# Side chains at the interface of a minibinder and a heptose phosphatase

The target is D,D-heptose 1,7-bisphosphate phosphatase from Pseudomonadota: MSGVKTAFLDRDGVINVDVAYLSRWKDFRFVPGTVDALRQLQALGYQLVVVTNQSGIARGYYTEDDYQALTCQMRQALADEGVTLAGVYHCPHLPGAEVARYAQDCDCRKPAPGMILRAARELGADLPASILVGDKDSDIQAARAAGVGRAFLVRSGQDLTLLESARADACFDDLADCVSALAP

The starting design is a 72-residue minibinder: MEPFSGELFARYRAFRAASRGMGAEEFLALLAAERDEELADLVLDFEDFDDPELKAAVRELARRLREERRRR

Predicted starting complex, target first:
Amino acid sequence: MSGVKTAFLDRDGVINVDVAYLSRWKDFRFVPGTVDALRQLQALGYQLVVVTNQSGIARGYYTEDDYQALTCQMRQALADEGVTLAGVYHCPHLPGAEVARYAQDCDCRKPAPGMILRAARELGADLPASILVGDKDSDIQAARAAGVGRAFLVRSGQDLTLLESARADACFDDLADCVSALAP
Amino acid sequence: MEPFSGELFARYRAFRAASRGMGAEEFLALLAAERDEELADLVLDFEDFDDPELKAAVRELARRLREERRRR
Repeated sequence: MSGVKTAFLDRDGVINVDVAYLSRWKDFRFVPGTVDALRQLQALGYQLVVVTNQSGIARGYYTEDDYQALTCQMRQALADEGVTLAGVYHCPHLPGAEVARYAQDCDCRKPAPGMILRAARELGADLPASILVGDKDSDIQAARAAGVGRAFLVRSGQDLTLLESARADACFDDLADCVSALAP
Repeated sequence: MEPFSGELFARYRAFRAASRGMGAEEFLALLAAERDEELADLVLDFEDFDDPELKAAVRELARRLREERRRR
């Protein structure tokens, strides 16, 4: 019995254009080509899982309710285009941050693997057969710590150093470029 | 708070490029010159600090900027 191969996806800079502390649907924009790329991942047999650090909650820049409302709208927009997210996981924590209940040192904030491991337990992911796509070195580190088979970086978010790029299995301009390389 | 759509992240990327390879004192001075609490917070959120004293100093800078804003 084997699990389901899974595409673990960072949100900011991978799915949506990163604007720092994004909290409102009106400011949400998909990176061009992302919706088609997500459909292609489904066609390749991947279940889709978002794993995202949301330290803006711990800092008080937006609330958990703000985050959940944005997430609901993102999931609806994707569903209208034939894309189903099997799960969306976030870490609202940041050690020493301004909002006390979120100021904890946790195991879910990337580069720790906790969100990926939780998704694997809850959704039955086959981690060695799975991929991660992120825009930060911490995404790669979380994938490695969790045992995800391949971890990729995209340039649609943060600028990547040569050292960071070397730690990924491959680097691509964006998610669409990454998924095109996966397709036969 | 009314976030700048896209401008904060652009400032973060520019800061990251400008500060590459700097020592701790120069890094902190460059960041302090921005006088931007949100930028300092983003630096704390996204950068891997190998130097815990520098991390603590950036945290203190962000705290001071927050206090200055509240007093105005």

The site consists mostly of target loops. Binder helix 1 lies along target Asp18 to Tyr21 and Gly157 to Glu164, while binder helix 3 faces target Tyr21, Arg59, Tyr61 and Lys136.

All structures and effects on binding described here are computed predictions, not laboratory measurements. Each trial edits the template, meaning the best binder so far, and is compared with it.

## Helix 3 and target Arg59

Problem 1. Determine whether predicted binding rises after changing aspartate 45 to leucine.

Solution. No, it falls, and the template stays. Binder Asp45 forms a salt bridge with target Arg59 and hydrogen bonds with target Tyr21 and Ser55. Leucine's side chain can supply none of these, which may explain why the variant cannot be placed reliably on the target.

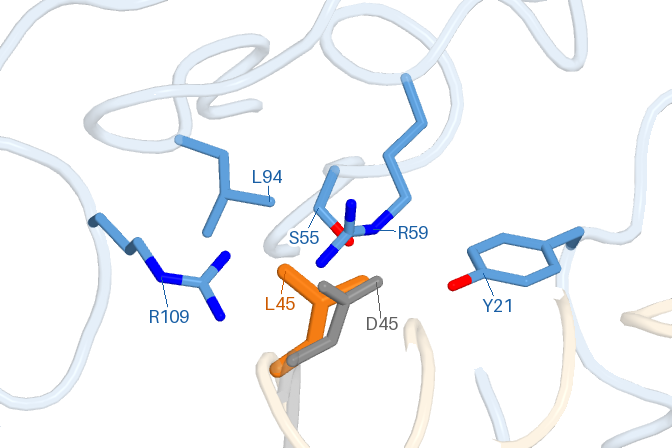
Aspartate 45 (gray) to leucine (orange), overlaid on the template's pose, with target residues including Tyr21, Ser55 and Arg59 in blue. These views use one predicted model apiece and draw its polar contacts as dashes; the text goes by what most predictions agree on, which may be fewer bonds.

Problem 2. Should we expect changing aspartate 41 to tryptophan to boost binding?

Solution. No, expect little change, so the edit is not kept. Binder Asp41 pairs with target Arg59 and hydrogen bonds to Tyr61, but sits near the target's acidic Glu98. Tryptophan instead rests against target Arg59, Leu94, Gly96 and Ala97. The pose shifts and binder Glu38 takes over both polar bonds, possibly compensating.

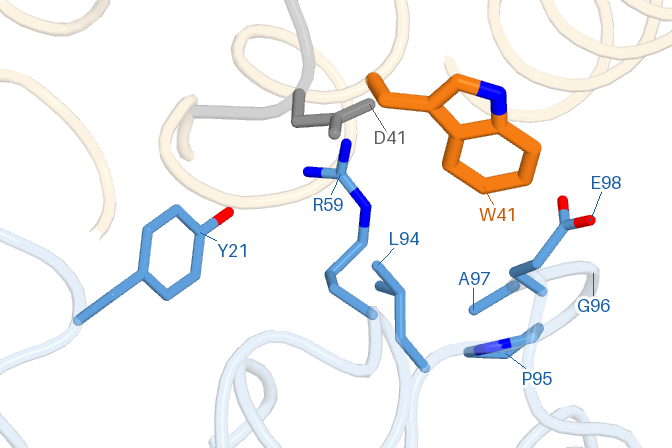
Aspartate 41 to tryptophan, beside target Arg59 and Leu94 through Glu98.

## Around target Tyr61, Asp159 and Asp18

Problem 3. Would you expect changing alanine 17 to arginine and glutamate 38 to phenylalanine to help the binder engage?

Solution. Yes, predicted engagement improves greatly, and both edits enter the template. Binder Arg17 reaches target Asp159, where alanine had no steady contact. Binder Phe38 lies against target Tyr61 as glutamate did, but offers an aromatic face. Helix 1 also gains hydrogen bonds to target Gly157 and Gln158. Either edit, or both, could be responsible.

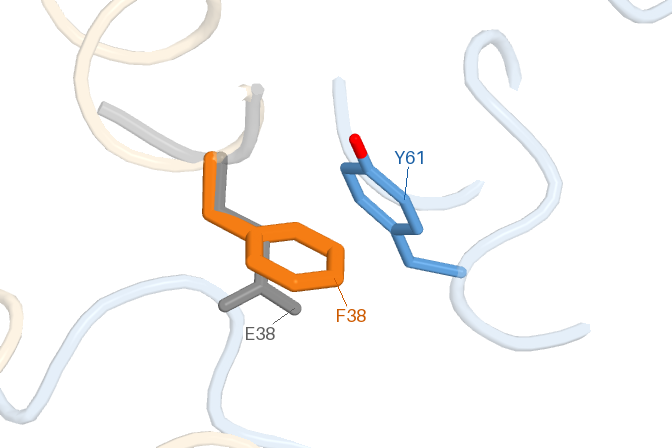
Glutamate 38 to phenylalanine, beside target Tyr61.

Problem 4. Determine whether modelled binding rises after changing phenylalanine 4 to tryptophan.

Solution. Yes, it rises, and Trp4 is carried forward. Either ring, set in the binder's opening loop, touches target Tyr21 and Tyr61, but the larger indole probably covers them better. Binder Leu8 also gains contact with target Tyr21, and binder Glu2 pairs with target Arg24 while nearing the like-charged Asp27.

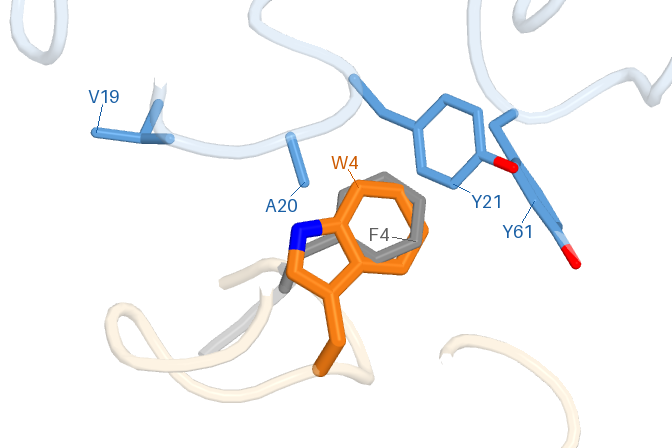
Phenylalanine 4 to tryptophan, with target Tyr21 and Tyr61.

Problem 5. Should we expect changing phenylalanine 46 to tyrosine to boost binding?

Solution. Yes, a boost is predicted, and Tyr46 joins the template. This helix 3 ring stays against target Lys136 and now also touches and hydrogen bonds to target Asp18. The added hydroxyl plausibly gives that carboxylate a partner without sacrificing ring packing.

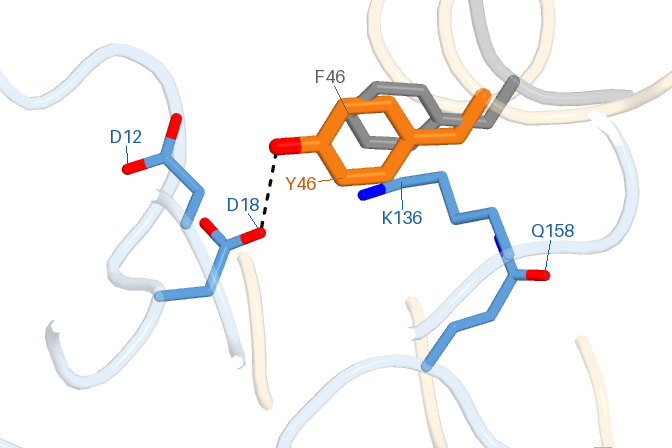
Phenylalanine 46 to tyrosine, with target Asp18 and Lys136.

## Helix 1 and the flank of helix 3

Problem 6. Would you expect changing leucine 8 to valine and arginine 16 to tyrosine to help engagement?

Solution. No, the pair is predicted to hinder it severely and is dropped. Binder Leu8 touches target Ala20 and Tyr21, whereas valine makes no steady contact. Binder Arg16 hydrogen bonds to target Gln158 and the Asp159 backbone and forms a salt bridge with Glu164. Tyrosine touches target Asp159 and Thr161 but hydrogen bonds only to Glu164. This trial cannot separate the two losses.

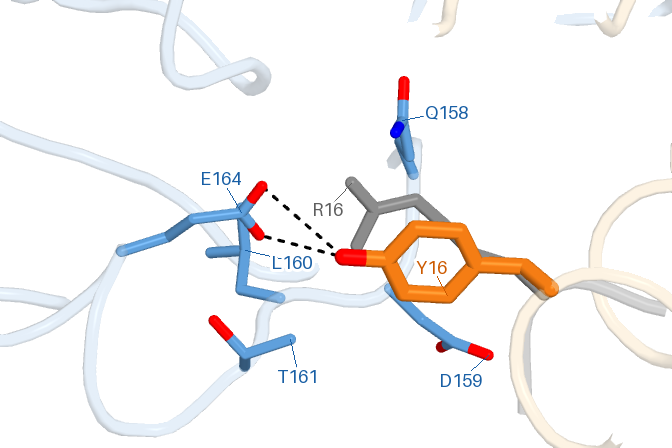
Arginine 16 to tyrosine, with target Gln158, Asp159, Thr161 and Glu164.

Problem 7. Determine whether computed binding rises after changing phenylalanine 9 to glutamate.

Solution. No, it falls sharply, so Phe9 stays. The ring lies against target Asp18, Val19 and Gly157. Glutamate gains hydrogen bonds to target Gln158 and the Ala20 backbone, but brings negative charge beside Asp18, while binder Tyr12 and Arg16 lose their bonds to target Gln158. Repulsion and lost packing probably outweigh the gains.

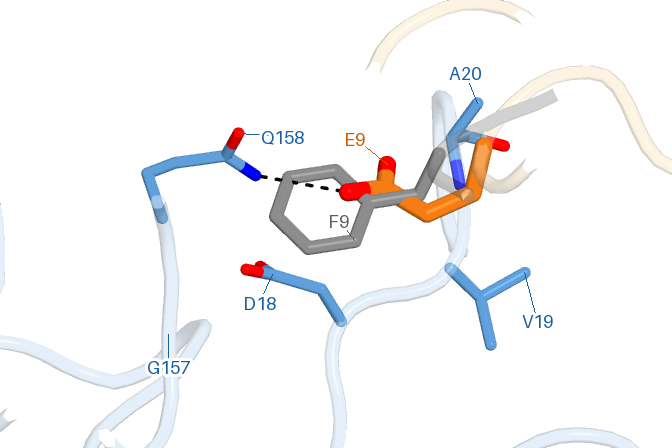
Phenylalanine 9 to glutamate, among target Asp18, Val19, Ala20, Gly157 and Gln158.

Problem 8. Should we expect changing leucine 44 to glutamine to boost binding?

Solution. No, expect a steep decline, and Leu44 is retained. It only grazes target Arg59, yet the variant has no dependable pose. The contacts do not explain this, though leucine may support the binder's own fold around helix 3.

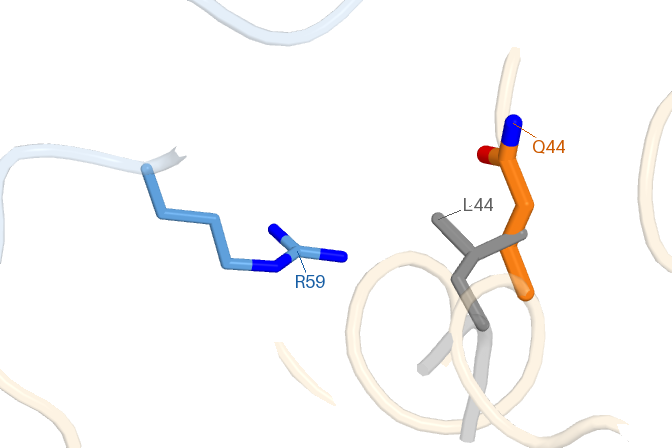
Leucine 44 to glutamine, near target Arg59.

Problem 9. Would you expect changing leucine 8 to valine alone to help engagement?

Solution. No, modelled engagement suffers greatly, and Leu8 stays. The shorter valine loses target Tyr21 and only brushes Ala20, and the backbone hydrogen bond between binder Leu42 and target Tyr21 disappears. Leucine's reach seems important. This edit could account for trial 6 by itself, leaving the effect of binder Tyr16 unresolved.

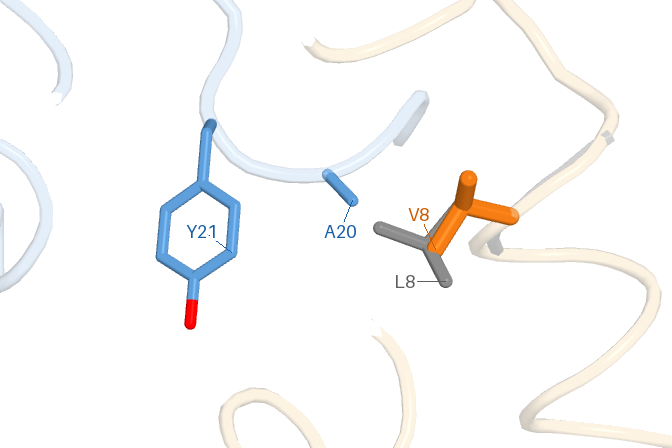
Leucine 8 to valine, with target Ala20 and Tyr21.

Problem 10. Determine whether predicted binding rises after changing arginine 17 to histidine.

Solution. No, it stays roughly flat, and the template keeps Arg17. Its salt bridge with target Asp159 becomes a hydrogen bond from histidine, suggesting that either kind of polar partner serves here.

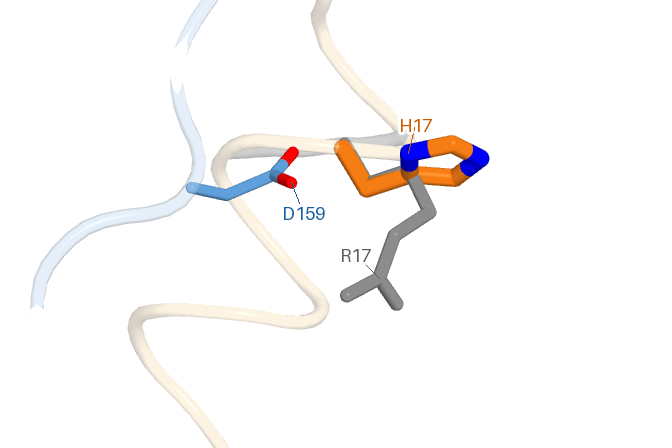
Arginine 17 to histidine, beside target Asp159.

## The rings around target Asp18 and Tyr21

Problem 11. Should we expect changing tryptophan 4 to alanine and tyrosine 46 to arginine to boost binding?

Solution. No, expect a large decline, and neither edit is kept. Binder Ala4 loses hold of target Tyr21 and Tyr61. Binder Arg46 forms a salt bridge with target Asp18 but leaves Lys136 for Gln158, and helix 1 loses hydrogen bonds to target Gly157 and Gln158. Lost ring packing at either position may be the cause.

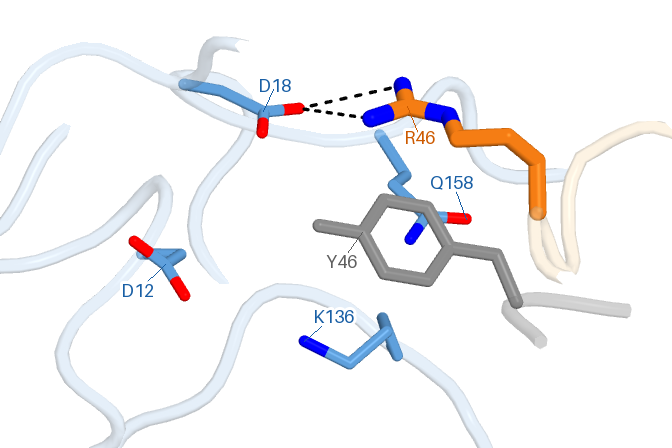
Tyrosine 46 to arginine, with target Asp18, Lys136 and Gln158.

Problem 12. Would you expect changing phenylalanine 9 to tyrosine to help engagement?

Solution. No, predicted engagement seems about the same, so Phe9 remains. Tyrosine keeps the contacts with target Asp18, Val19 and Gly157 and adds hydrogen bonds to the backbone of Gly157 and Gln158. These may only repay the cost of taking the hydroxyl out of water. Together with trial 7, this suggests that the ring matters most.

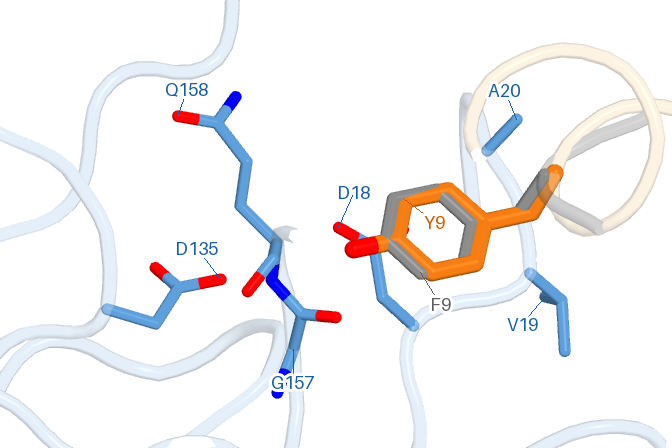
Phenylalanine 9 to tyrosine, with target Asp18, Val19, Gly157 and Gln158.

## The face of helix 3 and its helix 1 neighbors

Problem 13. Determine whether modelled binding rises after changing aspartate 41 to glutamate and leucine 42 to phenylalanine.

Solution. No, it drops steeply, and the template stands. No trustworthy pose emerges. In the template, binder Asp41 pairs with target Arg59, and binder Leu42 fits against target Ala20 and Tyr21. Both replacements are larger. Since position 41 tolerates tryptophan, crowding at 42 is plausible, but neither edit is isolated.

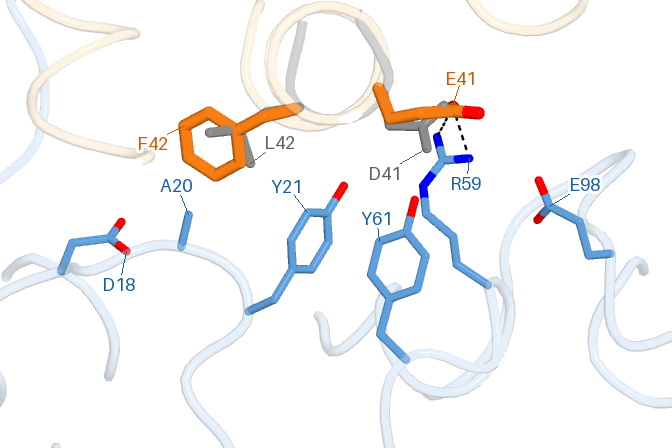
Aspartate 41 to glutamate and leucine 42 to phenylalanine, with target Ala20, Tyr21, Arg59 and Tyr61.

Problem 14. Should we expect changing tyrosine 12 to isoleucine and tyrosine 46 to phenylalanine to boost binding?

Solution. No, a large decline is predicted, and both tyrosines stay. Binder Tyr12 lies against and hydrogen bonds to target Gln158, which isoleucine scarcely reaches. Binder Phe46 loses the bond to target Asp18, and binder Trp4 moves from target Tyr21 and Tyr61 to Arg24. Trial 5 suggests that position 46 explains some of the decline.

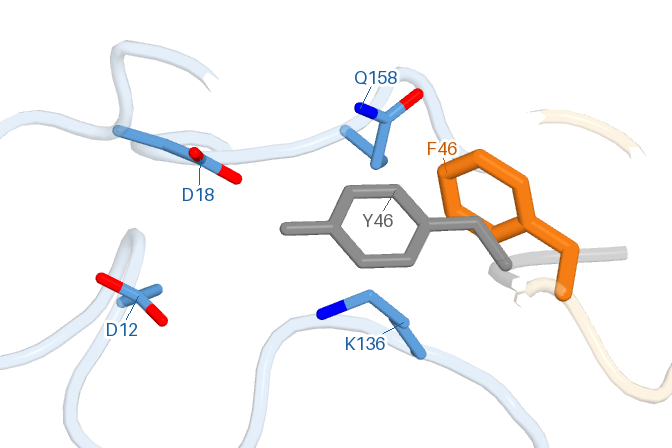
Tyrosine 46 to phenylalanine, with target Asp18, Lys136 and Gln158.

Problem 15. Would you expect changing phenylalanine 38 to isoleucine to help engagement?

Solution. No, it is expected to hinder engagement badly, so Phe38 is kept. Isoleucine still touches target Tyr61 and adds Tyr21, but binder Trp4 loses target Tyr21, and binder Arg20 loses its salt bridge to target Asp159. A branched side chain may fit this aromatic cluster less well than a flat ring.

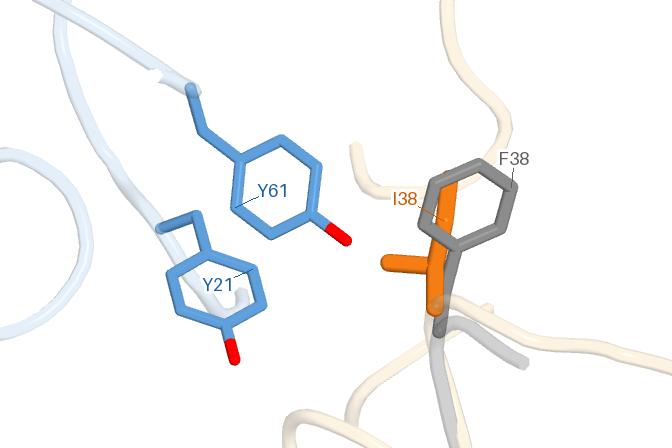
Phenylalanine 38 to isoleucine, beside target Tyr21 and Tyr61.

Problem 16. Determine whether computed binding rises after changing leucine 42 to serine and tyrosine 46 to phenylalanine.

Solution. No, it falls far, and the template is unchanged. The variant's placement is uncertain. Small, polar serine presumably cannot replace leucine against target Ala20 and Tyr21, and phenylalanine lacks the hydroxyl that bonds to target Asp18. Each edit's share is unknown.

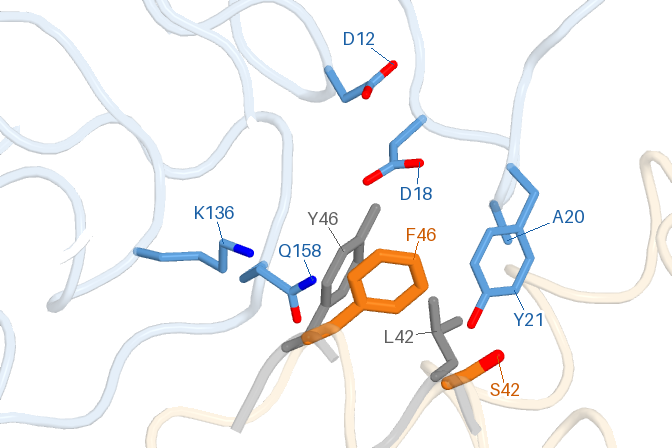
Leucine 42 to serine and tyrosine 46 to phenylalanine, with target Asp18, Ala20, Tyr21 and Lys136.

Problem 17. Should we expect changing aspartate 41 to arginine to boost binding?

Solution. No, expect a severe decline, so Asp41 stays. Arginine might suit target Glu98, but it replaces the salt bridge partner of target Arg59 with a like charge, and no reliable pose results. Because bulky, neutral tryptophan is tolerated in an earlier template, repulsion is a likelier cause than size.

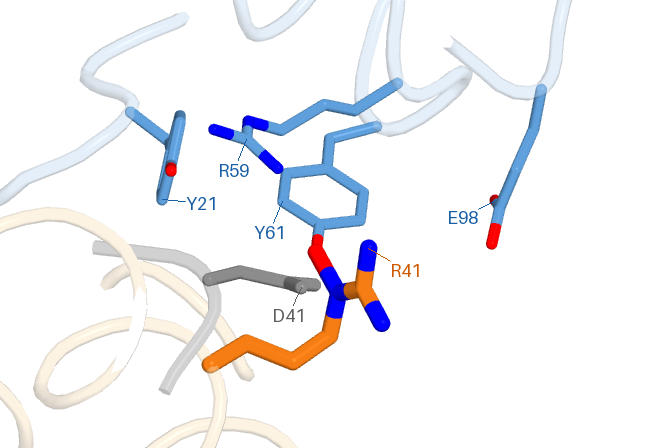
Aspartate 41 to arginine, with target Arg59, Tyr61 and Glu98.

Problem 18. Would you expect changing leucine 8 to phenylalanine and aspartate 45 to asparagine to help engagement?

Solution. No, predicted engagement is far poorer, and both edits are dropped. The variant cannot be placed with confidence. Phenylalanine may crowd target Ala20 and Tyr21, while asparagine resembles aspartate but lacks the charge that pairs with target Arg59. That agrees with trial 1, although either edit could be responsible.

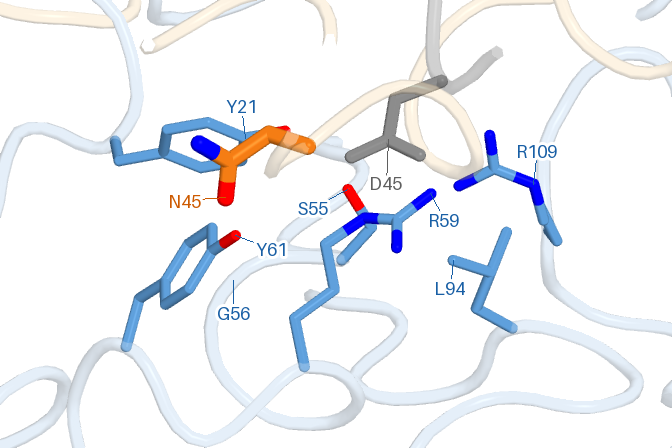
Aspartate 45 to asparagine, overlaid on the template's pose, with target Tyr21, Ser55, Arg59 and Arg109.

## The whole interface

The best design is the template from trial 5, which carries Trp4, Arg17, Phe38 and Tyr46. It has a confidently modelled interface and ranks far above the start in predicted binding.

Its sequence is: MEPWSGELFARYRAFRRASRGMGAEEFLALLAAERDEFLADLVLDYEDFDDPELKAAVRELARRLREERRRR

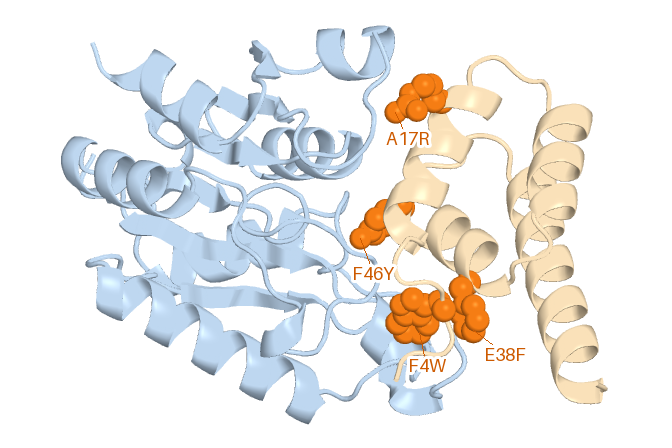
The final complex, with the target pale blue, the binder pale orange and side chains that differ from the start as orange spheres.

The predictions favor a binder that covers target Ala20, Tyr21 and Tyr61 with aromatic rings at positions 4 and 38 and leucines at 8 and 42. Beside target Asp18, they favor phenylalanine or tyrosine at 9 and tyrosine at 46. Target Arg59 is well served by binder Asp45 and Asp41, although 41 also tolerates tryptophan. Binder Tyr12 and the arginines at 13, 16, 17 and 20 complement the acidic target stretch from Gly157 to Glu164. Of these, only 17 is varied alone, and it also accepts histidine.

The predictions argue against an acid at binder position 9, a positive charge at 41, removing the charge at 45, valine at 8, isoleucine at 38 and glutamine at 44. They favor an added hydrogen bond only where the existing packing survives, and even then it does not always bring a gain.